# Fitting an antibody to a helical site on an RNA-binding protein

This site posed a problem of mixed chemistry: its helices carried aliphatic side chains that favor burial, interspersed with charged ones that need water or a polar partner. The target was an RNA-binding protein from Candidatus Desantisbacteria, possibly a single domain of it, and the binder was an antibody Fv. All structures and binding effects described here were computed, not measured.

Target sequence: MARREPEKIGDILKRVVRNLGIDARMREQTLFSIWNEVVGNKIAGHARPSHIRRGRLTVLVENSGYIQEYSFLKKELQRKLNAILDKAIIKEIVFRVG

Starting heavy and light chains: VH: QVQLVESGGGVVQPGRSLRLSCAASGFTVSSNFMHWVRQAPGKGLEWVAIIIMNNDEKYYADSVKGRFTISRDNSKNTLHLQMNSLRAEDTAIYYCARAIYVVVGDDISFAFDVWGQGTTVTVSS VL: QSVLTQPPSVSEAPRQRVTISCSGSSSNIGKEGVNWYQQFPGKAPKLLIYYNNLRRSGVSDRFSGSKSGTSASLAISGLQSEDEAYYYCAALDDSLSEFVFGGGTKLTVL

In silico complex, binder last:
């Protein structure tokens, strides 16, 4: 039987995480942990991140007035969030009442 | 209230064995990446071992391979480190630690977010 | 002899800013996230920064992390006497297949 090269611990750990199907939740958890810092207390008081799917971040706001108000900030928020995550993960922000 | 509490440290002669225990509360050891990290007197931190979450795969630093065995007891929610053939250079405070993982794009990163207070092992003639 | 190189000590006056460097290689910092730990004498380490620049909940915004290439930095602004401690960088090392720590930096607030 041919001998396999030993797998590196980094590859093993990353495979374990991916196989548990928690990949998307960890990204959301990271986002939740930095949200107030990135958006500021004023926005955080009325808006919360919900989830990221296919590069779309859904943000829940208190009412439809905030959708109008915060739409001017979409690009800036996207840039700030992606800068902290060190990757262009967020391609679009969508506000929804919730 | 997440907490880790180590026990089992002591003074032993070179060549002898010692078994460390780590009691976890507020979370389940089998569902987390659990580690041992040590710190020799006046020195920095050194990673020792990991036991993989949801299975019993185990990995060790080269400095302890073949001498130390990490394990867990799911019924007691405890982590253990069996240390055989102890040497003077194994003298250290031994910390039990939980690692969290963060997924960002293609990257997955690991950090030790919960530490016990440590238990001291002294290997001395 | 640490895989990650940190200065043994840094010092700075109160209210000033200090930067603690951490130099690694392509097998660790160059491809893996960097973490920073604070340790007071006689106490366990405490996670401050994970994945290069993410601040753990409850950690003051005076602490910030950054990474460039194979090097990382921890910056502490508005220095206070309670910041006196040892600071360690850490990362997974692919070549060694181990978690590695820097040698630690003692911060003194003058």
């Amino acid at each position: 039987m041919a001998r396999r090269e030993p797998e590196k611990i980094g590859d093993i750990l990353k495979r374990v995480v991916r196989n548990l199907g928690i990949d998307a939740r960890m990204r959301e958890q990271t986002l939740f942990s930095i949200w107030n810092e990135v958006v500021g207390n004023k926005i955080a008081g009325h808006a919360r991140p919900s989830h990221i799917r296919r590069g779309r971040l859904t943000v829940l706001v208190e009412n439809s007035g905030y959708i109008q108000e915060y739409s001017f900030l979409k690009k800036e928020l996207q840039r700030k969030l992606n800068a902290i995550l060190d990757k262009a993960i967020i391609k679009e922000i969508v506000f929804r009442v919730g | 209230q997440v907490q880790l509490v180590e026990s089992g440290g002591g003074v032993v002669q070179p060549g002898r064995s010692l078994r460390l225990s780590c009691a976890a509360s507020g979370f389940t050891v089998s569902s987390n990446f659990m580690h041992w990290v040590r710190q020799a007197p006046g020195k920095g931190l050194e990673w020792v071992a990991i036991i993989i979450m949801n299975n019993d795969e185990k990995y060790y630093a080269d400095s302890v391979k073949g001498r130390f065995t990490i394990s867990r007891d799911n019924s007691k929610n405890t982590l253990h480190l069996q240390m055989n053939s102890l040497r003077a250079e194994d003298t250290a405070i031994y910390y039990c630690a939980r690692a969290i993982y963060v997924v960002v794009g293609d990257d997955i990163s690991f950090a030790f977010d919960v530490w016990g207070q440590g238990t001291t092992v002294t290997v001395s003639s | 002899q640490s895989v990650l190189t940190q200065p043994p000590s840094v010092s700075e006056a109160p209210r000033q800013r200090v930067t603690i460097s951490c130099s690694g290689s392509s097998s660790n910092i160059g491809k893996e996230g960097v973490n920073w730990y604070q340790q007071f004498p006689g106490k366990a380490p405490k996670l401050l920064i994970y994945y290069n620049n993410l601040r753990r909940s409850g950690v003051s915004d005076r602490f910030s992390g950054s990474k460039s290439g194979t090097s990382a930095s921890l910056a502490i602004s508005g220095l206070q006497s309670e910041d006196e401690a040892y600071y360690y960088c850490a990362a997974l090392d692919d070549s060694l297949s181990e978690f590695v720590f820097g040698g630690g930096t003692k911060l003194t607030v003058l």

Numbering runs sequentially along each chain. Initially, the heavy chain covered target Ile9, Leu13, Val16 and Val17, while the light chain supplied most of the polar contacts. Each candidate was built on the incumbent, the best design up to that point.

## Candidate 1

Heavy Tyr59 to Val, heavy Val103 to Pro and light Phe99 to Trp came together. The old residues touched target Ile9 and Ile12, Asp23, and Leu13, respectively. The replacements made no real difference to predicted binding, and the incumbent stayed.

Pro103 met target Met26 and Arg27, and Trp99 added Ile9, but Val59 lost Ile12. The salt bridge from light Glu32 to target Lys14 also disappeared, so gains and losses may have cancelled.

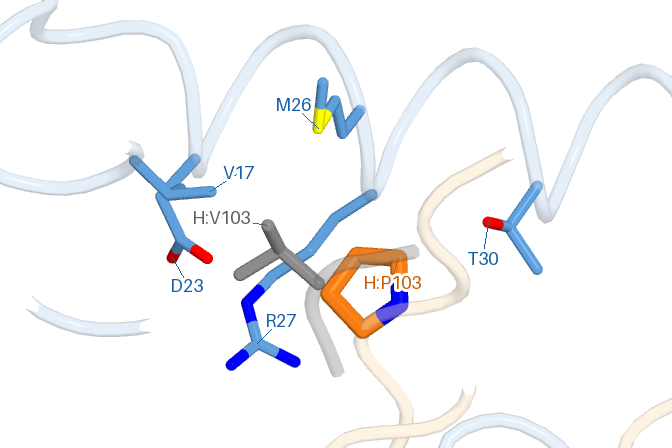
Heavy Val103 to Pro near target Asp23, Met26 and Arg27, with the old side chain gray, the new one orange and target residues blue. Here and below, any dashes link polar atoms that lie close in one sampled model; the description keeps to bonds found in a majority of the models.

## Candidate 2

Heavy Val102 to Gly removed a CDR-H3 side chain that only grazed target Met26 and Thr30. Predicted affinity stood level with the incumbent's, so valine remained. Glycine barely reached target Val17, and the valine had apparently contributed little.

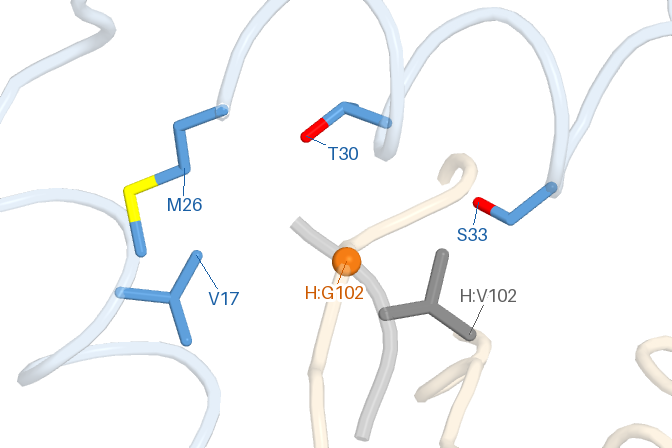
Heavy Val102 to Gly, with target Val17, Met26 and Thr30.

## Candidate 3

Heavy Tyr59 to Met replaced the CDR-H2 ring lying against target Ile9 and Ile12. Following this change, the antibody was expected to bind about as tightly as the incumbent, which was retained. Methionine kept both contacts, suggesting that these isoleucines did not require an aromatic partner.

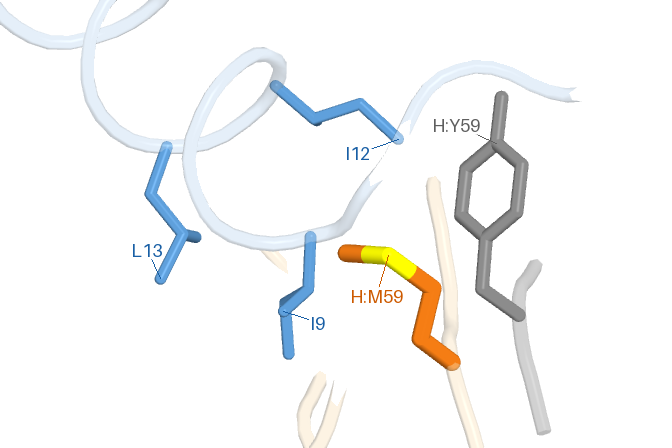
Heavy Tyr59 to Met beside target Ile9 and Ile12.

## Candidate 4

Heavy Val103 to Ile accompanied light Tyr51 to Trp and light Ser95 to Val. Val103 rested on target Asp23, Tyr51 brushed Leu85 and Lys87, and Ser95 made a backbone hydrogen bond with Lys8. The candidate was predicted to hold the target about as tightly as the incumbent and was set aside. Its pose was too uncertain to interpret.

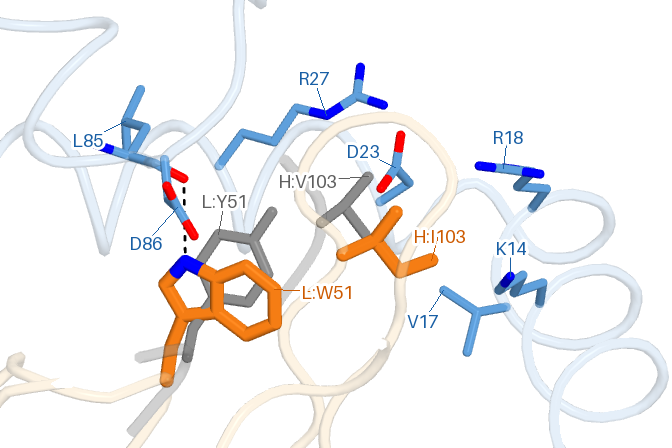
Heavy Val103 to Ile and light Tyr51 to Trp, with target Asp23, Arg27 and Leu85.

## Candidate 5

Heavy Tyr59 to His altered the contact with target Ile9 and Ile12, while light Arg55 to Gly removed the salt-bridge partner of target Glu37. Compared with the incumbent, the candidate was predicted to bind much the same, and neither replacement was kept. The salt bridge may have been dispensable, though no reliable pose supported that reading.

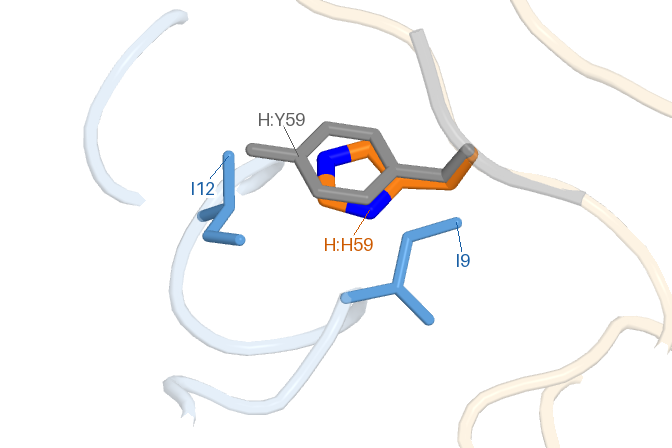
Heavy Tyr59 to His, overlaid on the earlier design's pose, with target Ile9 and Ile12.

## Candidate 6

Heavy Asn54 to Val was paired with light Ser97 to Trp. The asparagine scarcely touched target Leu20, and the CDR-L3 serine hydrogen-bonded to the backbone of target Ile9. Placed in the incumbent, the pair shifted predicted binding unfavorably and was dropped.

No dependable pose emerged. Losing the serine hydroxyl was a plausible cause, but the bulk of tryptophan or the heavy-chain replacement could also have mattered.

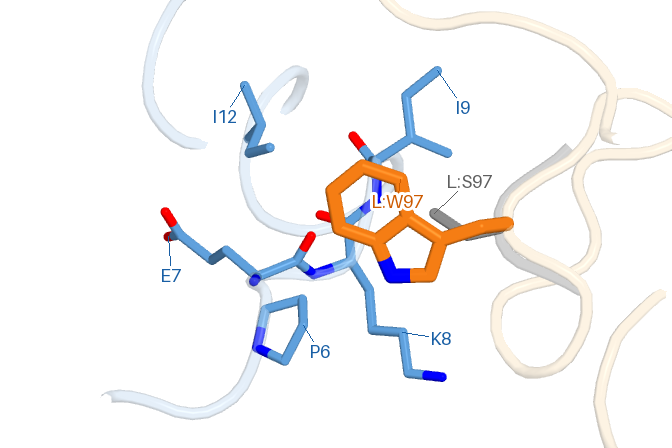
Light Ser97 to Trp, overlaid on the earlier design's pose, with target Lys8, Ile9 and Ile12.

## Candidate 7

Heavy Val102 to Ile enlarged the residue skimming target Met26 and Thr30, and light Ser97 to Ala removed the hydroxyl bonded to the backbone of target Ile9. Together they made predicted binding weaker, and the incumbent stayed.

The pose was again uncertain. Both a large and a small substitute for Ser97 had now accompanied a decline, pointing to its hydrogen bond more than to crowding, although neither was tested alone.

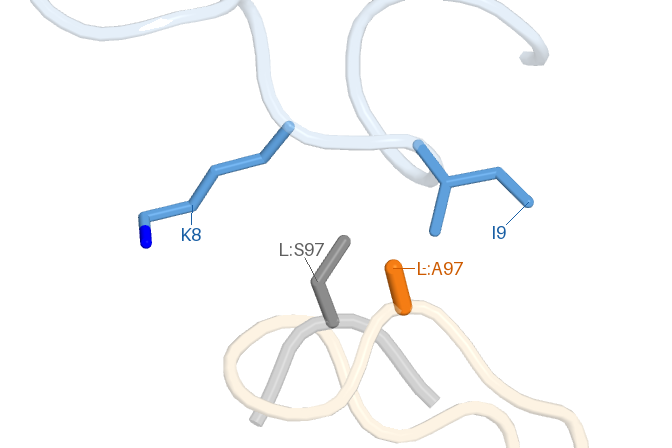
Light Ser97 to Ala beside target Lys8 and Ile9.

## Candidate 8

Heavy Ile50 to Met, heavy Ile108 to Tyr and light Asn53 to Ser were combined. Ile50 touched target Leu13, Ile108 covered Lys14 and Val17, and Asn53 hydrogen-bonded to the Ile84 backbone. Computed affinity stood about level with the incumbent's, and nothing was carried forward.

Met50 added target Ile9, Tyr108 traded Val17 for Gly10, and Ser53 found no steady partner. Light Glu32 also lost its salt bridge. New packing perhaps offset the lost polar contacts.

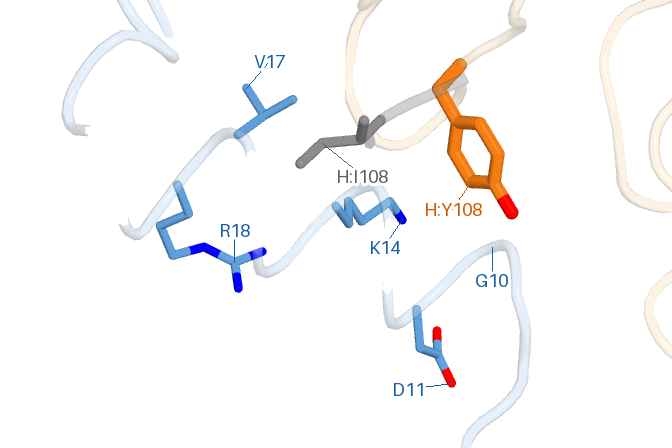
Heavy Ile108 to Tyr, with target Gly10, Lys14 and Val17.

## Candidate 9

Light Asn53 to Arg replaced the CDR-L2 residue hydrogen-bonded to the backbone of target Ile84. Following this replacement, the antibody was predicted to bind far more tightly, and it became the incumbent.

Arginine lay against target Ile84 and Asp86 and formed a salt bridge with the aspartate. Its length and positive charge probably suited this junction of helix and loop, where a hydrophobic side chain sat near a carboxylate.

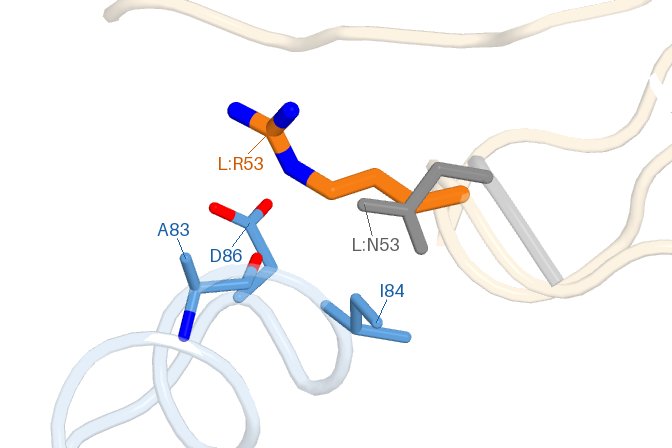
Light Asn53 to Arg, with target Ala83, Ile84 and Asp86.

## Candidate 10

The heavy chain received Ile52 to Val, Met53 to Ile and Tyr101 to Ile. The old residues touched target Val16, Leu20, and both Val17 and Leu20, respectively. The candidate was predicted to hold on more tightly than the incumbent, and all three replacements were kept.

Val52 and Ile53 preserved their predecessors' contacts. Ile101 kept target Val17 and exchanged Leu20 for Ile22 and Met26, while heavy Val103 gained a backbone hydrogen bond with target Thr30. Branched aliphatic residues may have fitted this nonpolar patch better, but their contributions could not be separated.

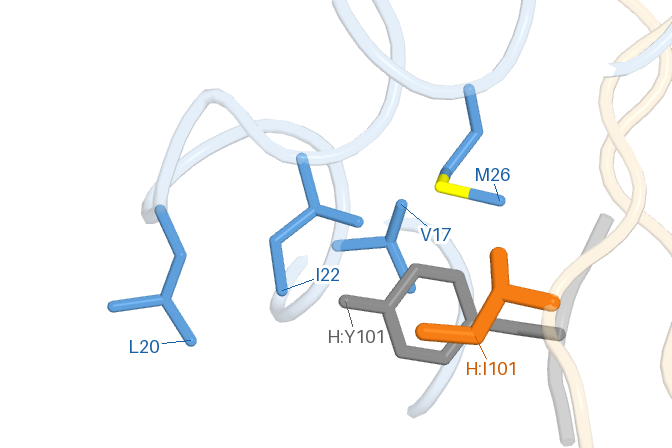
Heavy Tyr101 to Ile among target Val17, Leu20, Ile22 and Met26.

## Candidate 11

Light Arg53 to Lys changed a residue that now hydrogen-bonded to the target Ala83 backbone, leaned on Ile84 and paired with Asp86. Against the incumbent, predicted binding was about the same, so arginine remained.

Lysine lost the Ile84 packing but kept the hydrogen bond and salt bridge. A long, positively charged side chain thus seemed to be what mattered.

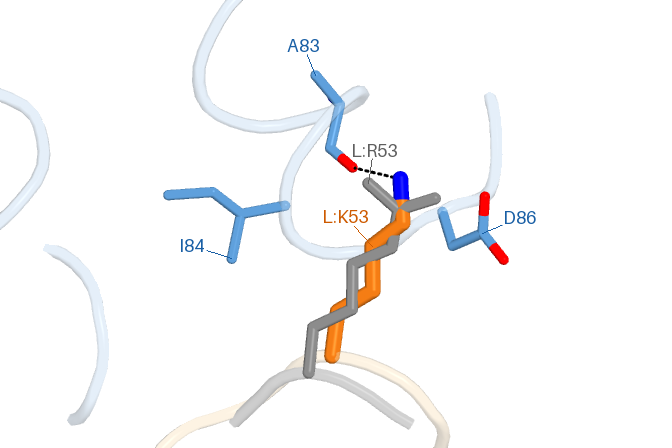
Light Arg53 to Lys, with target Ala83, Ile84 and Asp86.

## Candidate 12

Heavy Ile53 to Leu came with two reversions, heavy Ile101 to Tyr and light Arg53 to Asn. Ile53 touched target Leu20, Ile101 covered Val17, Ile22 and Met26, and Arg53 engaged Ala83, Ile84 and Asp86. Introduced into the incumbent, these shifted predicted binding sharply for the worse and were rejected.

The pose was unreliable. Candidate 9 made loss of the charge facing target Asp86 the leading suspect, though the heavy-chain changes may have contributed.

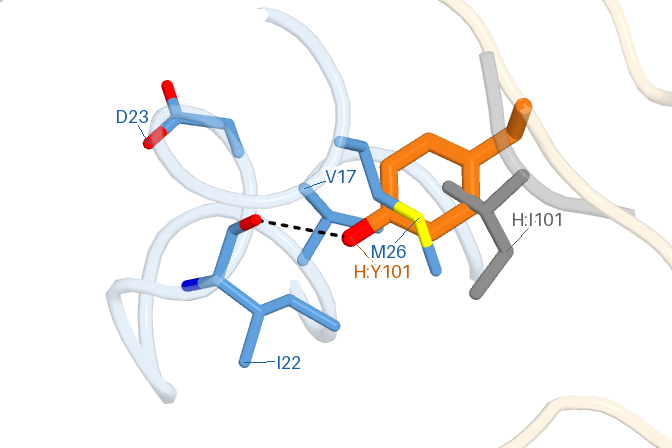
Heavy Ile101 to Tyr, with target Val17, Ile22 and Met26.

## Candidate 13

Heavy Ile100 to Met and light Gly33 to Ala altered CDR-H3 and CDR-L1 residues that lacked steady target contacts. The pair made predicted binding stronger and entered the incumbent.

Neither new residue steadily touched the target either. Light Leu54 gained target Ile34, while heavy Ile101 lost target Ile22 and heavy Asp106 lost a backbone hydrogen bond with target Arg18. These contacts did not explain the gain; better support of the loops was one possibility.

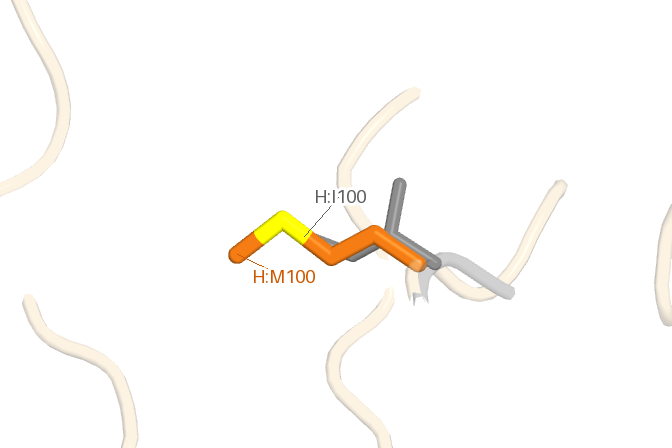
Heavy Ile100 to Met, with no target residue near enough to draw.

## Candidate 14

The heavy chain received Phe33 to Trp, Tyr59 to Phe and Ile108 to Val. Phe33 covered target Leu13 and Val17, Tyr59 touched Ile9 and Ile12, and Ile108 spanned Lys14, Val17 and Arg18. Predicted affinity fell below that of the incumbent, which was retained.

Trp33 added target Val16 and Phe59 kept its partners, but Val108 no longer reached Arg18. Heavy Phe110 also lost target Val17. Packing along this helix may have been disturbed, with no single replacement clearly responsible.

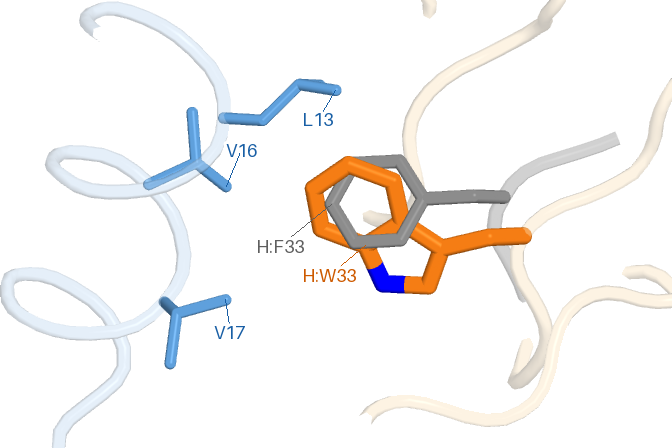
Heavy Phe33 to Trp against target Leu13, Val16 and Val17.

## Candidate 15

Heavy Ile108 to Ser changed the residue spanning target Lys14, Val17 and Arg18, and light Tyr50 to His replaced a framework residue hydrogen-bonded to target Ser33. Afterward, the antibody was expected to bind far less tightly, and the incumbent stayed.

Ser108 only grazed target Lys14 and Val17, and His50 made no steady contact. Either loss could have been costly. At heavy position 108, tyrosine had been tolerated whereas smaller residues accompanied declines, suggesting a need for bulk.

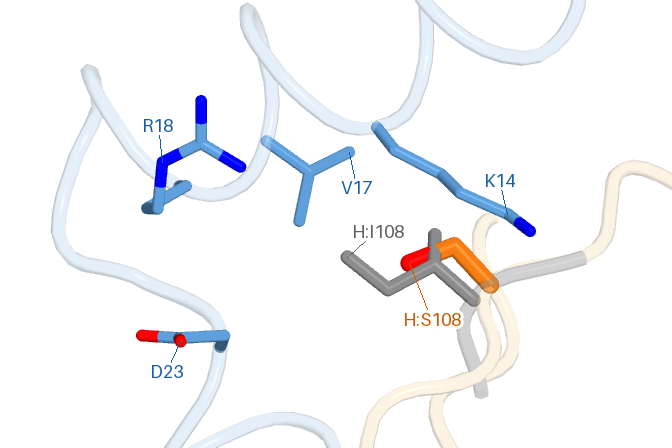
Heavy Ile108 to Ser, with target Lys14, Val17 and Arg18.

## What the target asks of a binder

Candidate 13 was the best design overall, predicted to bind far better than the start, with a moderately confident interface. It carried heavy Val52, Ile53, Met100 and Ile101, and light Ala33 and Arg53.

Final sequence: VH: QVQLVESGGGVVQPGRSLRLSCAASGFTVSSNFMHWVRQAPGKGLEWVAIIVINNDEKYYADSVKGRFTISRDNSKNTLHLQMNSLRAEDTAIYYCARAMIVVVGDDISFAFDVWGQGTTVTVSS VL: QSVLTQPPSVSEAPRQRVTISCSGSSSNIGKEAVNWYQQFPGKAPKLLIYYNRLRRSGVSDRFSGSKSGTSASLAISGLQSEDEAYYYCAALDDSLSEFVFGGGTKLTVL

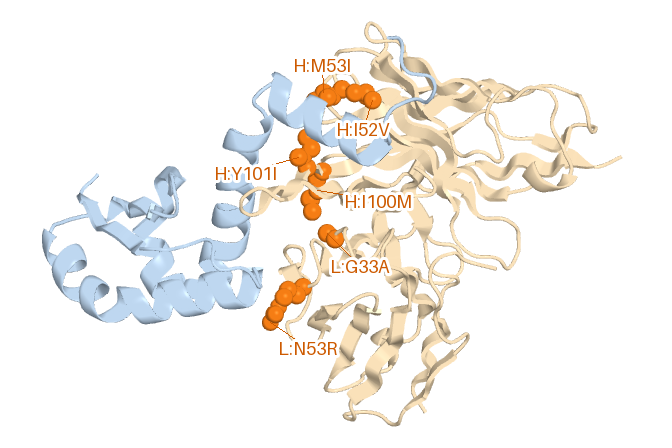
The final complex, with the target pale blue, the binder pale orange and side chains differing from the start as orange spheres.

The predictions most clearly favored a long cation, arginine or lysine, at light position 53 opposite target Asp86. They also favored hydrophobic cover for target Ile9, Leu13, Val16, Val17 and Met26, supplied by heavy Phe33, Trp47, Ile50, Val52, Ile101, Ile108 and Phe110 and light Phe99. Heavy positions 59 and 102 appeared tolerant, while heavy Met100 with light Ala33 seemed to help indirectly.

More tentatively, since the evidence came from combined replacements, the predictions argued against shrinking heavy Ile108 or removing the hydroxyls of light Ser97 and Tyr50, which bonded to the target's Ile9 backbone and Ser33.